# Interface review of a minibinder against a Mycobacteriales LysM domain-containing protein

The surface covered on this LysM domain-containing protein consisted of helices bearing aromatic and aliphatic side chains, bordered by acidic residues, polar loops and short stretches of strand. All structures and binding outcomes described here were computed by prediction, and none was measured.

Target sequence: MPPTEYQVVSGDTLWGLAERFYGDGSLSAVISAINHLADPDQIDVGQELLIPYVTFRHQVRVEDGKESLAQQFYGDPSLLEIIPIANHAAQRDLVVGEWLLIPDLANAHGHQVVSGETWEVLAERWYGEFGLWPIIAIANHMENQDPPVGQAIIHPRLNWRHTVVAGDTLWQLAANYYGDPGDEERTKTMVEMVAAANHIQDPDQLQVGQVLFFPSFD

Starting binder, 68 residues: MRDPEEVRRFFEEIVTAFREKRKEELRRMREEFRREKERTSDEVARRYLDQLLDLLVYALRVLDRQER

A model of the two together, with the target as the first chain:
């Protein structure tokens, strides 16, 4: 799904919009960064906002389980492994209060499979992690076969992610991911947005092993 | 277990074993990675090992379902 152009209505706040679109009001700075809002508390009725795709966040409640979350978000409890895999929680129980990333199947893109594509190559391309491939296979009900060349499959939406290694900078990672390293102004905006999406206050101090998520505009 | 290329090779190995239904090899890999995770305090290595272990758990669950 392309980024949403949203027209502000009476009663809106950036916190409320982030809560609605991202499941987490603390991600409001993503919206303020991409829209160049100097005062995030001052949005006007009728103002147009670009709202990039950020993977939806859900805080685990006491009544939540893997099957019931699949029912809640997908209407299909047989998809119960998607959310745990996206959160590296397949080998453990969910913990009350933890934040989960929820892949979006309802607004998933279509993808025409071409020769040479495997589930794992698609997962690395789409999500930055080879091991996330079961998300695609499960969502397409194709766990026991390769991607069918020449057929359309569902591309589940989940932000691309990167595990920080020594020598990484947020600038270089954003320039590489968003594809225009020569445009300093655009790259600066992307760095601010990514920092907000990952709750980074100092973009110059990434921690080795930190996982960064990259909002998208498709 | 800090090299992304090494991690990628292990993922490919797991996928191959899964497609060939080599359950005992998958169990052996899960035990090896579990032991390595217990021995290391390196946060990057532990994160990559968690990714590998998650895939192994999933793979074995699928193969267990196919036997029923």
């Amino acid at each position: 799904m392309p980024p949403t152009e949203y027209q502000v209505v009476s009663g809106d706040t950036l916190w409320g919009l982030a809560e609605r679109f991202y499941g987490d009001g603390s991600l409001s700075a993503v919206i303020s960064a991409i829209n160049h809002l100097a005062d995030p508390d001052q949005i006007d009725v009728g103002q147009e906002l670009l709202i990039p795709y950020v993977t939806f966040r859900h805080q685990v409640r006491v009544e939540d389980g893997k099957e019931s979350l699949a029912q809640q978000f997908y209407g299909d409890p047989s998809l119960l492994e998607i959310i745990p895999i996206a959160n590296h929680a397949a080998q453990r129980d969910l913990v009350v209060g933890e934040w989960l990333l929820i892949p979006d199947l309802a607004n998933a893109h279509g993808h025409q499979v071409v020769s040479g594509e495997t589930w794992e190559v698609l997962a690395e391309r789409w999500y930055g992690e080879f091991g996330l491939w079961p998300i695609i296979a499960i969502a397409n009900h194709m766990e026991n076969q390769d991607p069918p060349v020449g057929q359309a499959i569902i591309h589940p939406r989940l932000n691309w992610r990167h595990t920080v290694v020594a020598g990484d900078t947020l600038w270089q990672l954003a320039a590489n991911y968003y594809g225009d390293p020569g445009d300093e102004e655009r790259t600066k905006t992307m760095v601010e947005m990514v920092a907000a999406a990952n709750h980074i206050q100092d973009p110059d101090q990434l921690q080795v092993g930190q996982v960064l998520f990259f909002p998208s505009f498709d | 277990m800090r090299d992304p290329e090494e991690v990628r090779r292990f993922f490919e190995e797991i996928v191959t074993a899964f497609r060939e239904k080599r359950k005992e090899e998958l169990r052996r890999m899960r035990e090896e990675f579990r032991r390595e995770k217990e021995r290391t305090s390196d946060e990057v290595a532990r994160r990559y090992l968690d990714q590998l272990l998650d895939l192994l758990v999933y793979a074995l669950r699928v193969l267990d379902r196919q036997e029923r």

The binder's helix 1 lay across target Phe130 and Trp133, while helix 3 ran past target His88 and Pro134 toward an acidic patch formed by Glu81 and Glu143. Each variant was made from the best design so far, called the parent sequence.

## The acidic patch and the target's His88 loop

R19L, Y58F and R61K yielded a binder predicted to grip the target less firmly than the parent sequence. Binder Arg19 had formed salt bridges with target Glu120 and Asp146, Tyr58 had hydrogen-bonded to Glu143, and Arg61 had engaged Glu81 and the Ala90 backbone. Losing the Arg19 charge and the Tyr58 hydroxyl may have mattered, but the variant could not be placed reliably, so its contacts were unknown.

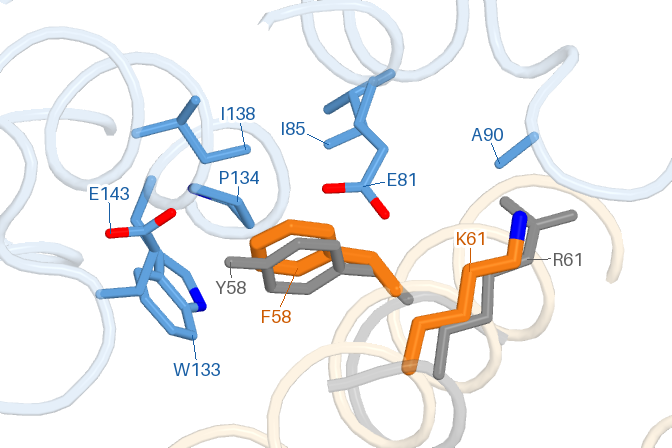
Y58F and R61K, with old side chains in gray, new ones in orange and target residues, including Glu81, Ala90 and Glu143, in blue. These views use one predicted model apiece and draw its polar contacts as dashes; the text follows the consensus of the predictions, so the two can differ.

D54L with R61L was computed to be unfavorable for binding. On helix 3, Asp54 had hydrogen-bonded to target His88 and Gln91, and Arg61 had paired with Glu81. Leucine can supply neither kind of interaction, a plausible explanation although no dependable complex emerged.

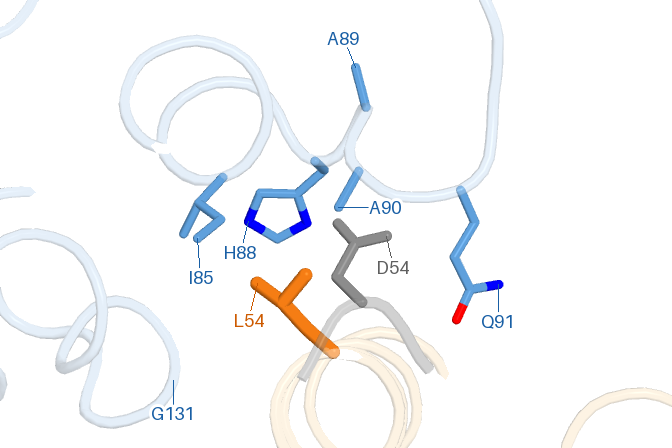
D54L beside target His88, Ala90 and Gln91.

After R19G and Q51H, predicted binding was reduced. Glycine removed the helix 1 side chain that reached target Glu120 and Asp146, and it also tends to destabilize helices. Histidine replaced the helix 3 glutamine bonded to target Glu129. The new arrangement was too uncertain to interpret.

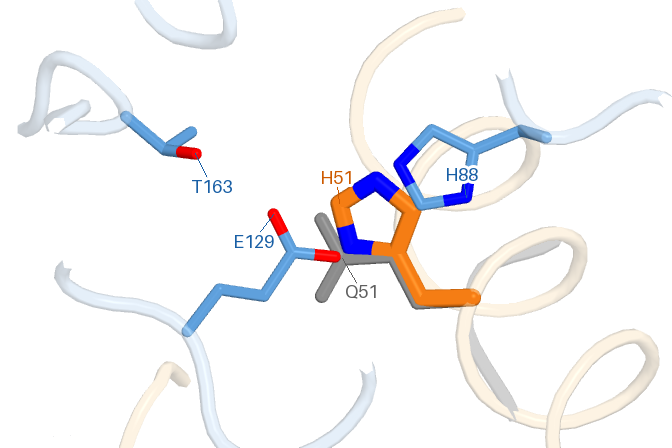
Q51H near target His88, Glu129 and Thr163.

For this binder, Q51Y with Q66H was predicted to hinder binding. Both substitutions replaced flexible helix 3 amides, hydrogen-bonded to target Glu129 and Asn144 respectively, with rings. These may have been unable to match that geometry, though their positions remained unresolved.

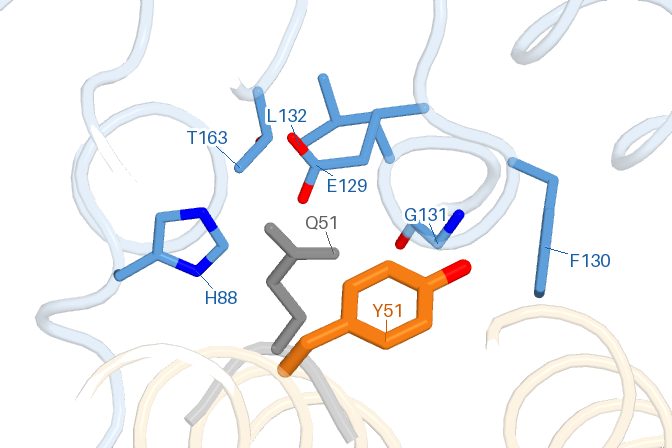
Q51Y near target His88, Glu129 and Phe130.

Introducing F18V, R47Q and Y58W decreased the expected affinity. Binder Phe18 had rested on target Trp133, Arg47 had met Val211 and the Gly209 backbone, and Tyr58 had nestled among Ile85, Pro134 and Ile138. Tryptophan may have been too bulky for that site, but there was no trustworthy placement to confirm it.

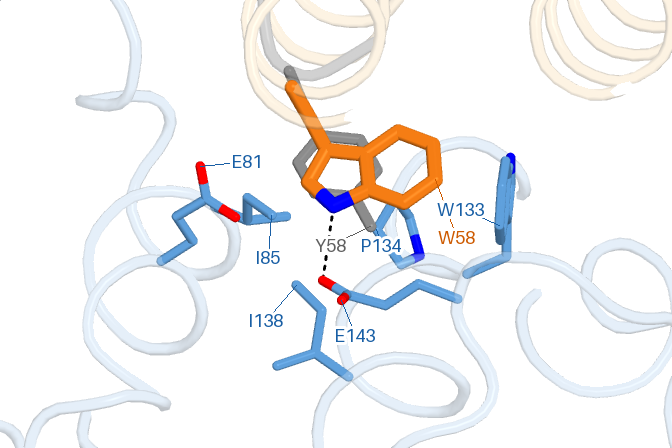
Y58W among target Ile85, Pro134, Ile138 and Glu143.

The next variant combined E12S, D54N and R65L, and its modelled hold on the target was looser. Binder Glu12 had touched target Phe130, Asp54 had bonded to the His88 loop, and Arg65 had bridged Glu81 and Glu143. The new contacts were uncertain, but leucine could not have kept those salt bridges. The starting design remained the parent sequence.

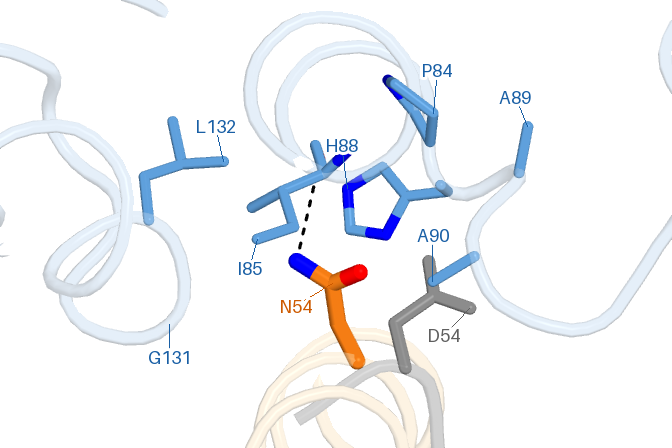
D54N beside target His88, Ala89 and Ala90.

## Target Phe130, Trp133 and the neighboring loops

F11D alone gave a binder predicted to grip the target far more firmly, and it became the parent sequence. On helix 1, Phe11 had lain against target Phe130 and Gly131. Aspartate kept only the Phe130 contact, while binder Tyr58 gained packing against target Glu143. A smaller, polar side chain may have let the helices settle better, but these modest changes did not explain so large a gain.

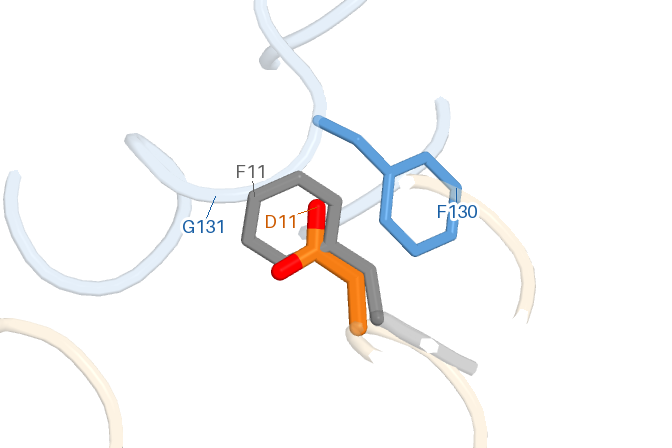
F11D beside target Phe130 and Gly131.

R8L with F18Y was strongly unfavorable for predicted binding. Binder Arg8 had formed a salt bridge with target Glu124 while lying along Phe130, and Phe18 had met Trp133. Leucine removed the charge and tyrosine added a hydroxyl. Either could have been responsible, and the binder found no convincing position.

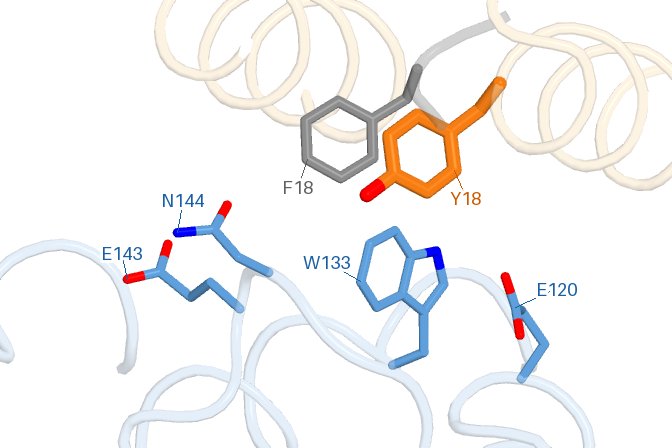
F18Y near target Glu120, Trp133 and Asn144.

Following V15A, D50I and L55R, computed binding fell sharply. Binder Val15 had contacted target Glu120 and Trp133, Asp50 had hydrogen-bonded to Gln91, and Leu55 had covered Trp133 and Pro134. No reliable structure resulted, but thinning the nonpolar cover over Trp133 while adding a charge there was a plausible cost.

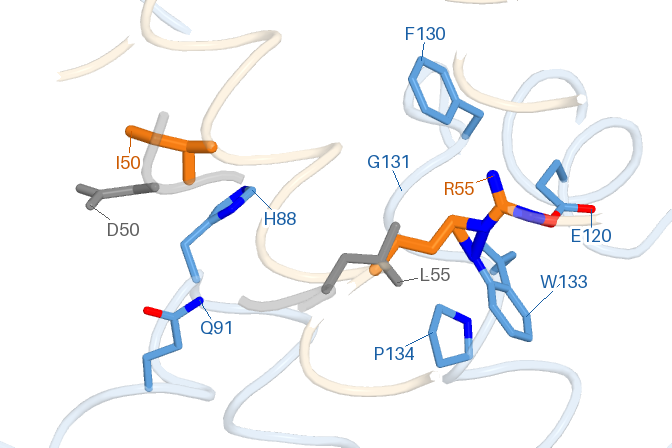
L55R and D50I with target Gln91, Trp133 and Pro134.

D54M with R61M was predicted to hinder binding severely. In the parent sequence, Asp54 hydrogen-bonded to target His88 and Gln91 and to the backbone from Ala89 to Gln91, while Arg61 held Glu81 and the Ala90 backbone. The methionines could not be located with confidence. As with the leucine pair, the result suggested that nonpolar bulk could not replace this polar network.

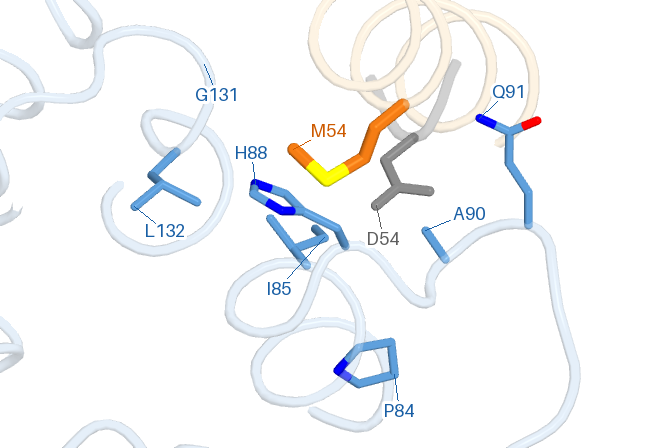
D54M beside target His88, Ala90 and Gln91.

Introducing V15H, L53I and L55D greatly decreased the modelled affinity. Binder Val15 and Leu55 had both touched target Trp133, and Leu53 had leaned on Gln91. The binding geometry became uncertain. Burying a carboxylate against Trp133 and Pro134 would probably be costly, although neither charged replacement of Leu55 was tested alone.

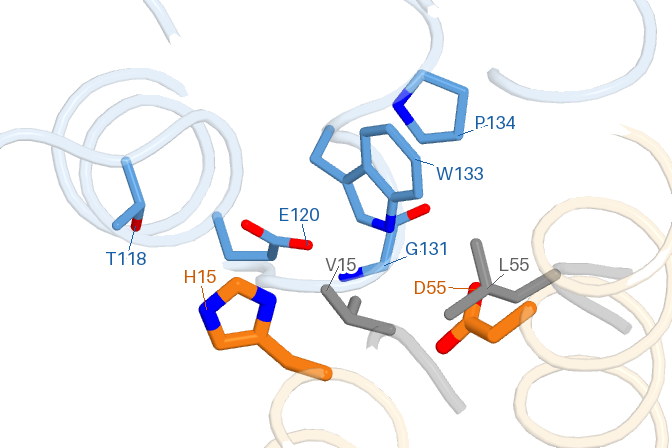
V15H and L55D near target Glu120, Trp133 and Pro134.

With V15I, F18M and Q51M, the predicted hold was tighter, and all three substitutions entered the parent sequence. Binder Ile15 kept valine's contacts with target Glu120 and Trp133. Met18 left Trp133 for target Asn144, touching it and hydrogen-bonding to it through the binder backbone. Met51 lay on target Phe130 and Gly131, whereas glutamine had rested against His88 and Glu129. A flexible nonpolar chain may have suited that aromatic surface, though no substitution could be credited alone.

Elsewhere, binder Asp11 gained a hydrogen bond to target Trp133 while approaching the like-charged Glu120. Binder Glu12, Val44 and Tyr48 lost their respective contacts with target Phe130, Gly209 and Thr163.

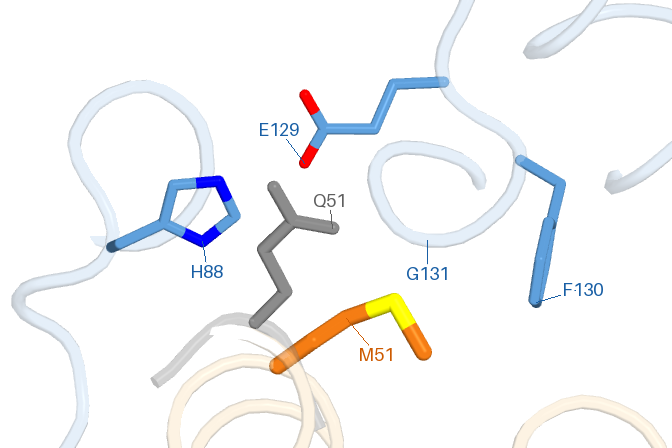
Q51M among target His88, Glu129, Phe130 and Gly131.

V7A with E13R, both on helix 1, was favorable for computed binding, and the pair was carried forward. Binder Val7 had pressed against target Phe130, which alanine only grazed, and position 13 made no lasting target contact before or after. Binder Arg61 and Gln66 regained hydrogen bonds to the target's Ala90 backbone and Asn144 respectively, while Asp54 lost its bond to that backbone. Alanine's preference for helices or a more positive charge near an acidic surface might have helped, but the local contacts offered no clear explanation.

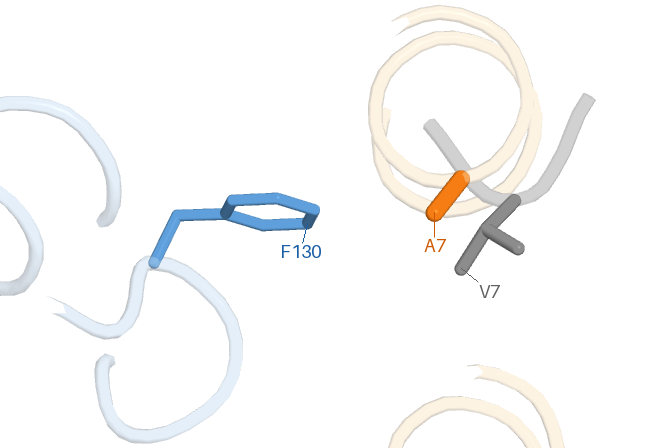
V7A beside target Phe130.

## Around target Gln91

V57F produced a binder expected to grip the target far less firmly than the parent sequence. On helix 3, Val57 had fitted against target Ala90 and Gln91, whereas phenylalanine touched only Gln91. Binder Arg19 and Arg47 also lost their packing against target Gln145 and Val211, and Arg61 moved away from the like-charged target Lys66. Such scattered changes suggested that the larger ring had shifted the whole binder.

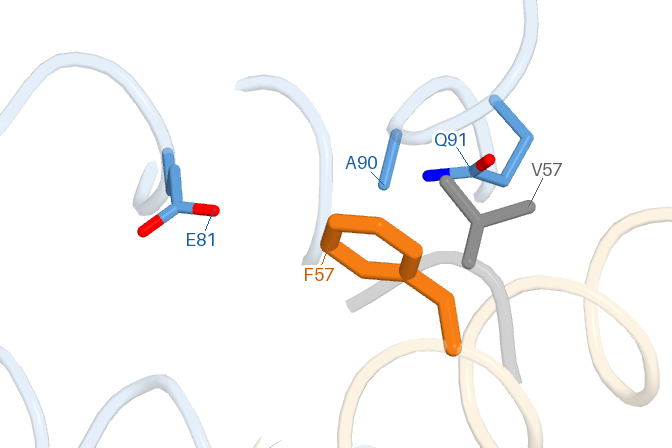
V57F near target Glu81, Ala90 and Gln91.

Together, E6A, R30Q and D50N were roughly neutral for predicted binding and were not adopted. Binder positions 6 and 30, on helices 1 and 2, had no persistent target contact in either form. Asn50 made a backbone hydrogen bond to target Gln91, which aspartate had only brushed. Binder Ile15 regained contact with target Glu120, while Arg61 lost its bond to the Ala90 backbone, so small gains and losses may have cancelled.

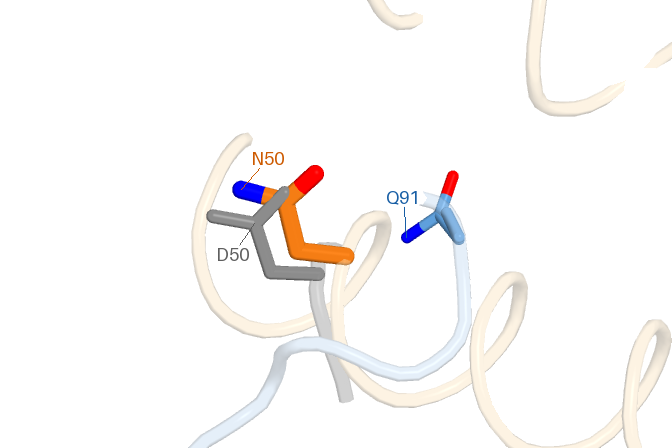
D50N beside target Gln91.

## The interface as a whole

The best design carried V7A, F11D, E13R, V15I, F18M and Q51M. It was predicted to bind far better than the starting design, with a confidently modelled interface.

Final sequence: MRDPEEARRFDERIITAMREKRKEELRRMREEFRREKERTSDEVARRYLDMLLDLLVYALRVLDRQER

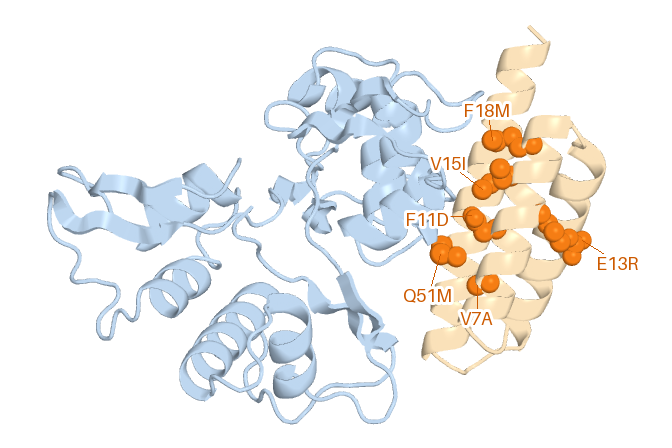
The final complex, with the target in pale blue, the binder in pale orange and side chains that differ from the start as orange spheres.

The predictions favored a largely nonpolar center, with binder Ile15, Met51 and Leu55 over the target surface from Phe130 to Pro134. Binder Tyr58 sat among target Ile85, Pro134 and Ile138 and hydrogen-bonded to Glu143. At binder position 11, aspartate was strongly preferred to phenylalanine, the only gain traced to a single substitution.

Around that center, they favored polar partners: binder Asp54 for the target's His88 loop, and arginines at 8, 19, 61 and 65 for target Glu124, Asp146, Glu81 and Glu143. They disfavored variants that put nonpolar residues at those positions or a charge at 55, although that evidence came entirely from combined substitutions. The most direct warning concerned binder position 57, where compact valine was predicted to suit the target's Ala90 and Gln91 far better than bulky phenylalanine.